Designing a Minibinder Against a Clostridium Terminase

How does a small helical protein grip exposed beta strands where greasy side chains lie among charged ones? This site on a Clostridium terminase poses that problem: covering nonpolar surface is favorable, but stripping water from the neighboring charges has a cost.

Target: MKQHVFPDMQFWIKAGDEIFQLPVNPASYEVNAPTMNKTIKIMNFGELSIKGNRALRTWSFSSFFPKQQYNFLEFVPSEPYWYVDILEKARTDKEVCRCVITGTPLNLQCTVEDFKWGEQDGSRDVYFTISFKEWRPLAGCEVRI

Starting binder, 63 residues: MSEREEARELLKKLLKLYATGGGGSPEFWRLFDRFAEIMGSFRDPRARKALETLKEVLRLFAQ

Here is the predicted structure of the unmutated complex.
């Protein structure tokens, strides 16, 4: 009997030729919808919680890519700059990525709008803040201009 | 290479193959089956949870 298990929250990104999980979950995230006054509601049983209007959502979060194998890590992370290189390339090249936060309705194609990263304190961990903007093909049209 | 290391390397290959459009190929399923076999051999319940979570994640990326 395996009922009532909510999926753990995990942060996954597809960028370029890679799919990876963030080794350390961000403490929080927030979704903004610039043309709507509401936040995105958590879905239940497939009910619509994200409208298909023309407003593109944005979201951001902060975490770090560990250099050390801390005991709270779920898996052995790749080198910190492996993640940085992928995300910086995605930002610079304006790649269409996909961001998935398991256990939430967030599963969106997106672009990296901002990516700040750096080392602190000498641990060689790389701390980062990343911002995404929803990407959609132009609704109801092809390239007109 | 230990089974833990093999599982990690298989996961990397699976994720990359999936990201590049190879999901559902014979190669993907062969690697997935080996990964699942290794994860099922661990006595840590987190290994079973990780396998089920990977299945869900891949389904979510199947856009």
């Amino acid at each position: 009997m395996k009922q009532h298990v909510f999926p753990d929250m995990q942060f996954w990104i597809k960028a370029g030729d890679e799919i990876f999980q963030l080794p350390v979950n961000p403490a929080s995230y927030e979704v903004n919808a610039p043309t709507m006054n509401k936040t995105i509601k958590i879905m239940n049983f497939g009910e619509l919680s994200i409208k298909g209007n023309r407003a593109l959502r944005t979201w951001s979060f902060s975490s770090f890519f560990p250099k050390q194998q801390y005991n709270f890590l779920e898996f052995v992370p790749s080198e910190p700059y492996w993640y940085v290189d992928i995300l910086e390339k995605a930002r610079t090249d304006k790649e269409v990525c996909r961001c998935v936060i398991t256990g939430t309705p967030l599963n969106l194609q997106c672009t990296v709008e901002d990516f700040k990263w750096g080392e602190q304190d000498g641990s060689r961990d790389v701390y980062f803040t990343i911002s995404f903007k929803e990407w959609r093909p132009l609704a109801g049209c092809e390239v007109r201009i | 290479m230990s089974e833990r290391e093999e599982a990690r390397e298989l996961l990397k290959k699976l994720l990359k193959l999936y990201a590049t459009g190879g999901g559902g190929s014979p190669e993907f399923w062969r690697l997935f089956d080996r990964f699942a076999e290794i994860m099922g051999s661990f006595r840590d319940p987190r290994a079973r949870k990780a396998l089920e979570t990977l299945k869900e994640v891949l389904r979510l990326f199947a856009q």

Every structure and outcome here reflects a prediction model's view of the interface, not a laboratory measurement. Each design is made from, and compared with, the best so far, called the incumbent. Mutated residues belong to the binder, and the residues they touch belong to the target.

1. Binder Arg8, in helix 1, grazes target Val76. How should R8M compare with the incumbent? Result: Binding is likely much impaired, and the starting binder stays. No reliable pose emerges, a loss that so slight a contact does not explain.

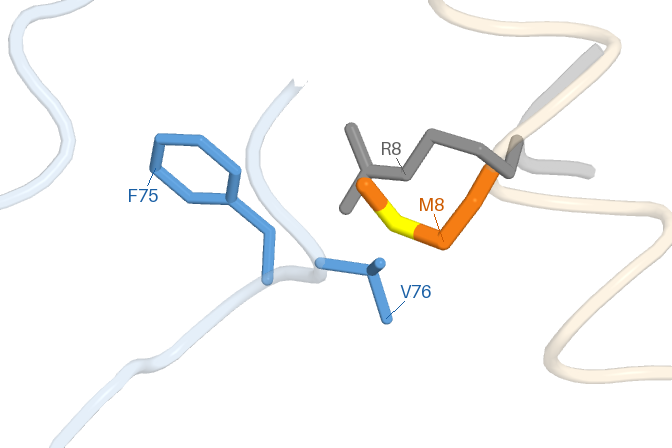
R8M near target Phe75 and Val76, with the old side chain gray, the new one orange and the target blue. Each close-up shows one of several predicted models, with close polar atoms joined by dashes; the text follows the consensus of the predictions, so the two can differ.

2. In helix 1, Arg8 brushes Val76 and Tyr18 rests on Ile19. In helix 3, Phe61 covers Trp12, Ile13, Lys14, Ile19, Arg98 and Val100. Weaker or stronger with R8G, Y18M and F61L? Result: Predicted to be far weaker. The binder has no dependable placement. Losing two aromatic rings may matter, but replacing Arg8 could suffice.

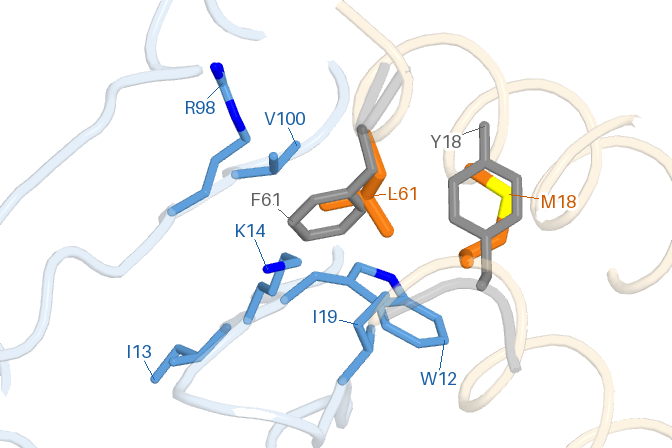
F61L and Y18M beside target Trp12, Ile19, Arg98 and Val100.

3. Along helix 3, Lys49 forms a salt bridge with Asp8, Thr53 just reaches Gln10, and Glu56 has no steady partner. What would you expect from K49H, T53H and E56V? Result: Expect much weaker binding. The pose becomes uncertain. Histidine, mostly uncharged, is probably a poor substitute in the salt bridge, though that mutation is not isolated.

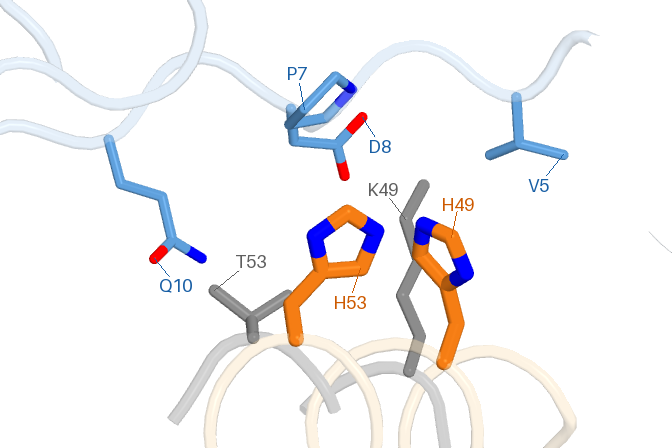
T53H and K49H, overlaid on the earlier pose, near target Asp8 and Gln10.

4. Ala50, in helix 3, makes no lasting target contact. How should A50R fare against the incumbent? Result: Predicted binding improves, and A50R is carried forward. Arg50 hydrogen-bonds to Gln21 and lies against Phe75. Its long chain and polar tip apparently engage surface that alanine cannot reach.

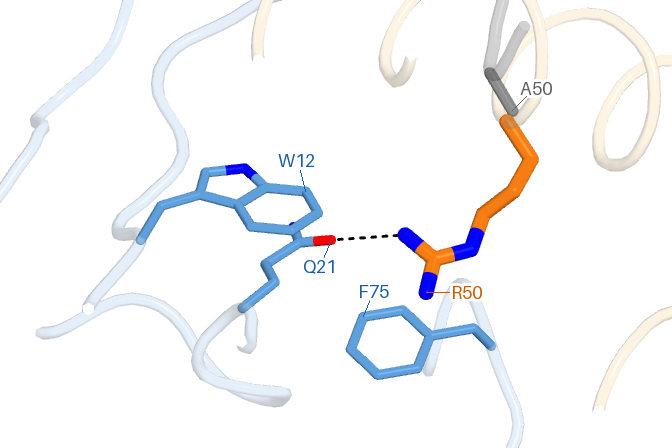
A50R with target Trp12, Gln21 and Phe75.

5. Gly40, in helix 2, has no regular partner on the target. Weaker or stronger with G40R? Result: Stronger in the prediction, making this the incumbent. Arg40 has no partner either, so contacts do not explain the gain. Replacing flexible glycine may steady the helix.

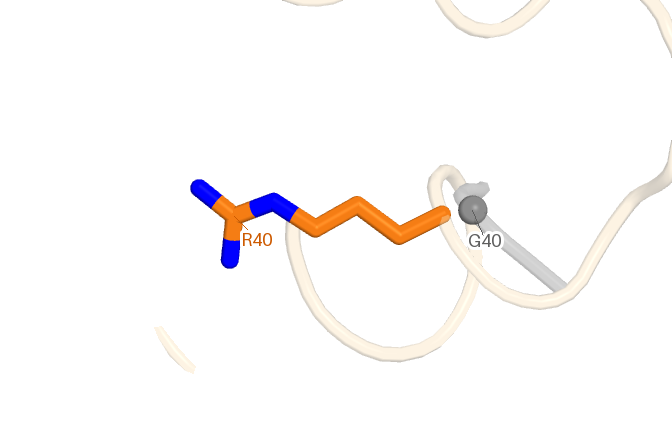
G40R, with no target residue close enough to draw.

6. In helix 1, Glu3 makes no steady contact and Thr20 leans on Asp17, while Phe61 spans the patch around Trp12. What would you expect from E3L, T20K and F61M? Result: Expect stronger binding, and all three are kept. Leu3 stays unengaged, Lys20 still meets Asp17, and Met61 retains the ring's partners except Ile19. Binder Lys16 loses its packing against Glu18 but keeps their salt bridge. Lysine may suit this acidic edge, and flexible methionine the patch, but the credit cannot be divided.

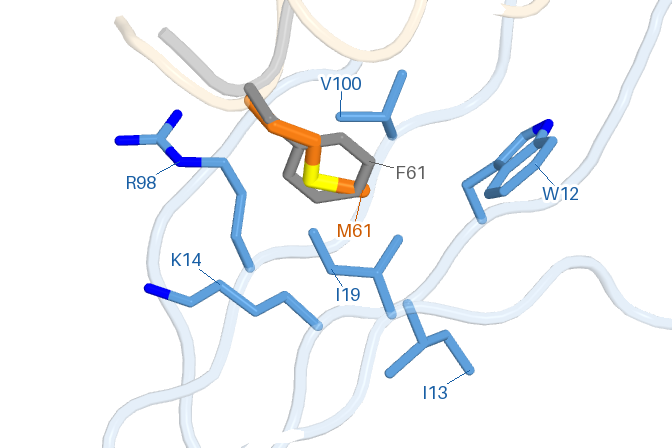
F61M among target Trp12, Ile13, Lys14, Ile19, Arg98 and Val100.

7. Arg8 now rests on Val76, Arg50 on Phe75, and Val57, in helix 3, on Trp12. How should R8M, R50T and V57K compare with the incumbent? Result: Predicted binding is severely impaired. No convincing pose remains. R8M has already fared badly alone, and shortening residue 50 and putting a charge against tryptophan may compound it.

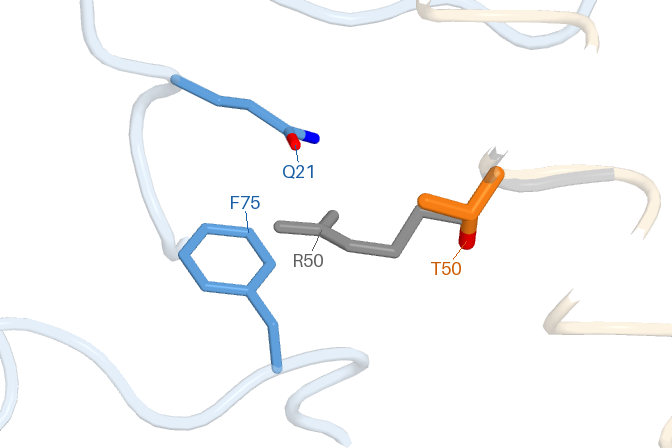
R50T, overlaid on the earlier pose, near target Gln21 and Phe75.

8. In helix 1, Leu15 sits against Trp12 and Ile19, and Lys16 pairs with Glu18. Terminal Gln63 has a backbone hydrogen bond to Arg98 and also bonds to Asn107. Weaker or stronger with L15Y, K16Y and Q63E? Result: Far weaker, as modelled. The pose shifts: Tyr15 trades Trp12 for Lys14, Tyr16 finds no steady partner, and Glu63 keeps only Asn107. Binder Lys12 takes over the Glu18 salt bridge, Arg8 moves from Val76 to Trp82, and Tyr18 leaves Ile19. Tyrosine may be too bulky for leucine's place, though the other mutations could contribute.

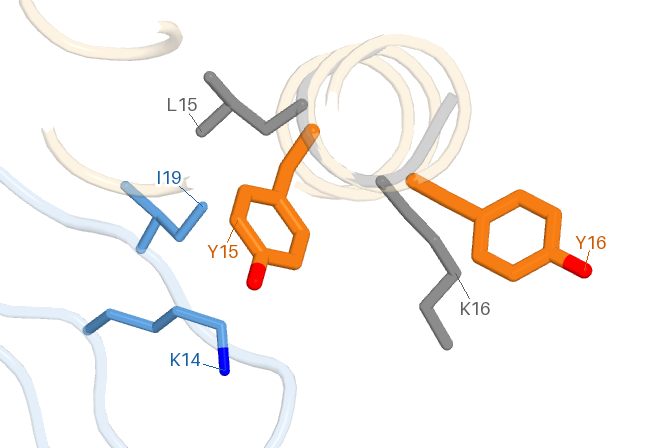
L15Y and K16Y near target Lys14 and Ile19, with the old binder laid onto the new pose.

9. Glu9 in helix 1 and Gly23 in a loop lack steady contacts, while Leu54 in helix 3 skims Trp12. What would you expect from E9I, G23H and L54I? Result: Expect stronger binding, and this becomes the incumbent. Ile54 settles against Trp12, while Ile9 and His23 remain unengaged. Binder Lys12 gains a hydrogen bond to Ser78, and Lys16 again packs against Glu18. A closer fit around the tryptophan is a plausible reason, but L54I is not tested alone.

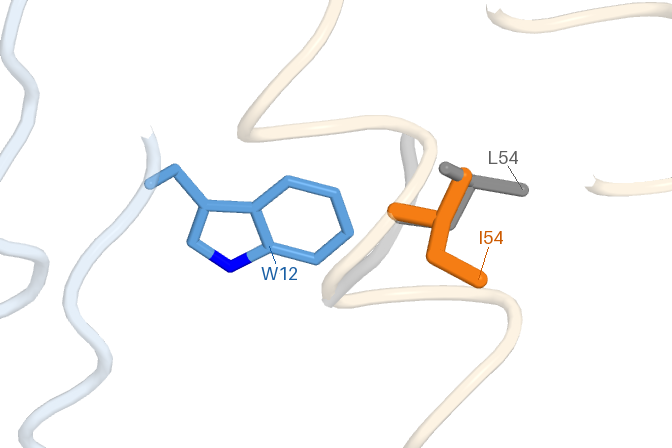
L54I beside target Trp12.

10. Leu11, in helix 1, has no steady contact. In helix 3, Leu58 grazes Ile19, and Leu60 covers Val100 while making a backbone hydrogen bond to Asn107. How should L11V, L58F and L60E fare? Result: Predicted binding is greatly impaired. The binder cannot be placed reliably. A carboxylate against nonpolar Val100 is probably costly, and the other mutations may disturb the binder's own packing.

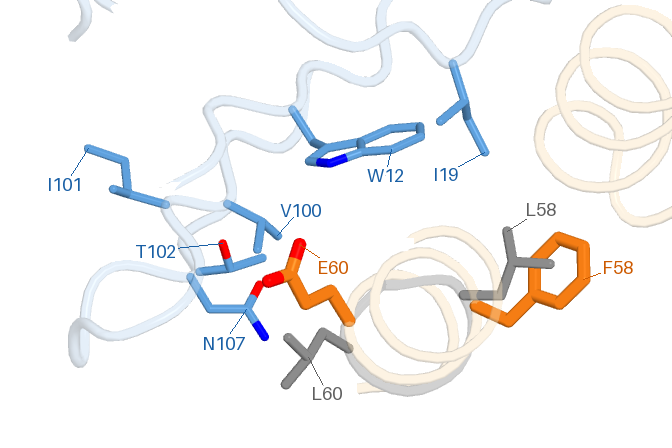
L60E and L58F, overlaid on the earlier pose, near target Ile19, Val100 and Asn107.

11. Along helix 1, Lys12 hydrogen-bonds to Ser78, Lys13 has no regular partner, and Lys20 touches Asp17. Weaker or stronger with K12R, K13Q and K20Q? Result: Neither, by prediction, so the incumbent stays. Arg12 keeps the bond, Gln13 remains free, and Gln20 still meets Asp17. These positions seem to tolerate other long polar side chains.

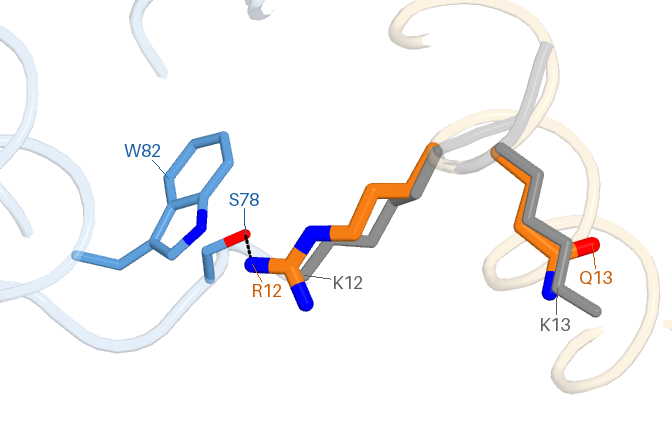
K12R and K13Q near target Ser78 and Trp82.

12. Return to Leu60, with its Val100 contact and backbone bond to Asn107. What would you expect from L60Y alone? Result: Expect weaker binding. Tyr60 keeps both interactions, adds packing against His4, Phe6 and Asn107, and hydrogen-bonds to the Thr104 backbone. Other helix 3 residues reach target Phe6 and Pro7. However, binder Met61 loses Ile13 and Lys14, and Gln63 loses its bond to Arg98. The larger ring seems to gain its contacts at the expense of more valuable ones.

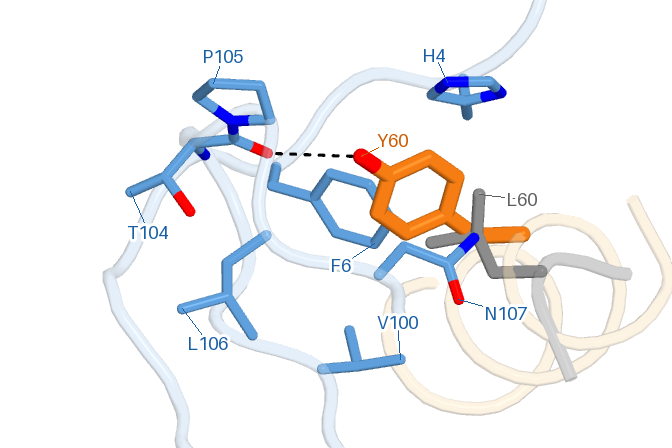
L60Y with target His4, Phe6, Val100, Thr104 and Asn107.

13. Ala19, in helix 1, lies against target Asp17, Glu18 and Ile19. How should A19N compare with the incumbent? Result: Predicted binding is much impaired. Asn19 hydrogen-bonds to Lys14 and the backbones of Gly16 and Asp17, but binder Lys16 and Tyr18 lose their packing on Glu18 and Ile19, respectively. The amide probably crowds a close approach, and its new bonds may only replace those it had with water.

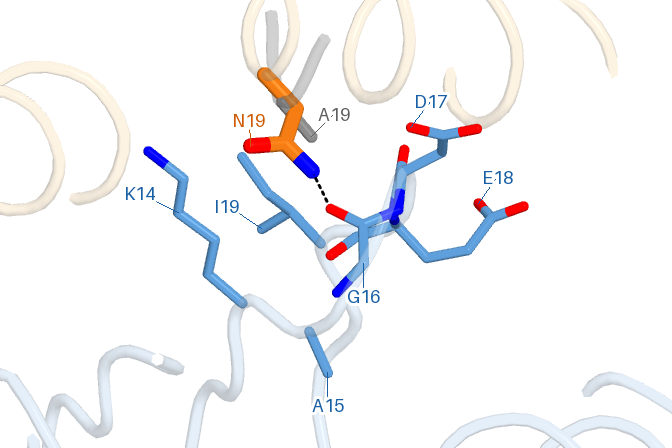
A19N beside target Lys14, Gly16, Asp17, Glu18 and Ile19.

14. Leu15 still touches Trp12 and Ile19. Weaker or stronger with L15D? Result: Computed to be far weaker. No trustworthy pose is found. Aspartate presumably removes hydrophobic packing while forcing a charge against nonpolar surface.

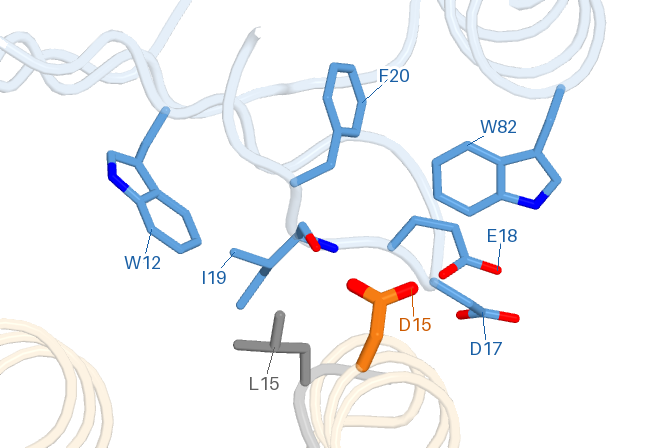
L15D, overlaid on the earlier pose, near target Trp12, Glu18 and Ile19.

15. Leu15 meets Trp12 and Ile19, Leu60 meets Val100 and Asn107, and Gln63 bonds to Arg98 and Asn107. What would you expect from L15S, L60Q and Q63S? Result: Expect much weaker binding. The binder's placement is again uncertain. Making both leucines polar probably undermines helices 1 and 3 together, although no single mutation can be blamed.

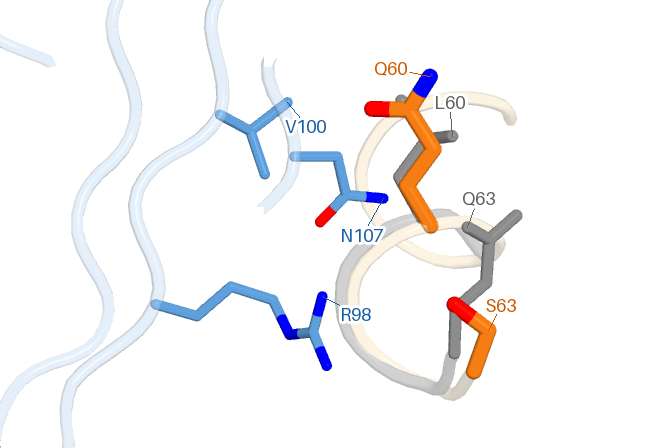
L60Q and Q63S near target Arg98, Val100 and Asn107.

16. Leu11 lacks a steady partner, Lys20 touches Asp17, and Arg50 engages Gln21 and Phe75. How should L11Y, K20Q and R50A fare? Result: Predicted binding is severely impaired. Tyr11 only brushes Trp12, Gln20 keeps Asp17, and Ala50 loses both partners. The pose shifts, separating binder Arg8 from Val76, Lys12 from Ser78 and Lys49 from Asp8. Design 4 makes R50A a likely contributor, while design 11 suggests K20Q is tolerated; bulky Tyr11 may also interfere.

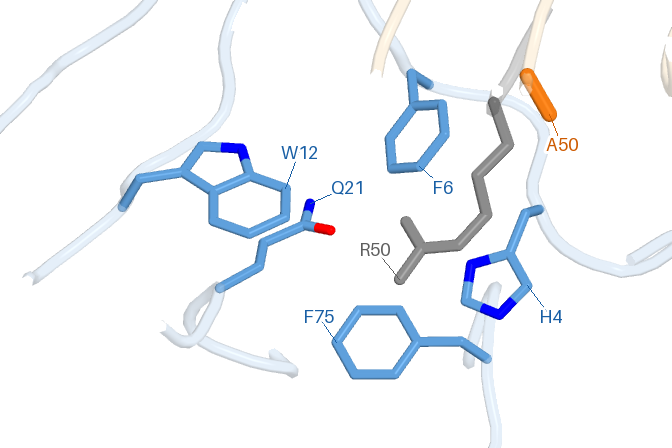
R50A near target Trp12, Gln21 and Phe75.

Design 9 is the best overall, predicted to bind far better than the start, with a confidently modelled interface. It carries E3L, E9I, T20K, G23H, G40R, A50R, L54I and F61M.

Final binder: MSLREEARILLKKLLKLYAKGGHGSPEFWRLFDRFAEIMRSFRDPRARKRLETIKEVLRLMAQ

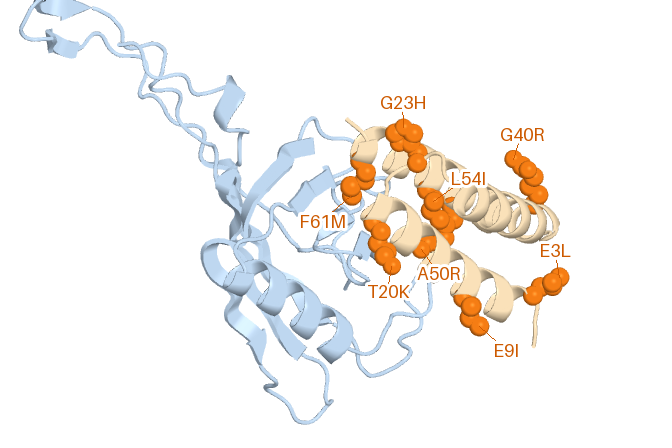
The final complex, with the target pale blue, the binder pale orange and side chains that differ from the start as orange spheres.

So what does this target want? The predictions favor moderately sized nonpolar side chains over target Trp12, Ile19 and Val100, supplied by binder Leu15, Ile54, Val57, Leu60 and Met61, with Tyr18 alongside and a small Ala19 where the chains draw close. Around that center, they favor long polar side chains: binder Arg8 at Val76, Arg50 at Gln21 and Phe75, and lysine or arginine at position 12 for Ser78. Binder Lys16 and Lys49 supply salt bridges and Gln63 supplies hydrogen bonds, though none is tested alone. The predictions argue against charged or polar replacements in the nonpolar center, against giving up Arg8 or Arg50, and against enlarging positions 19 or 60 merely to add contacts.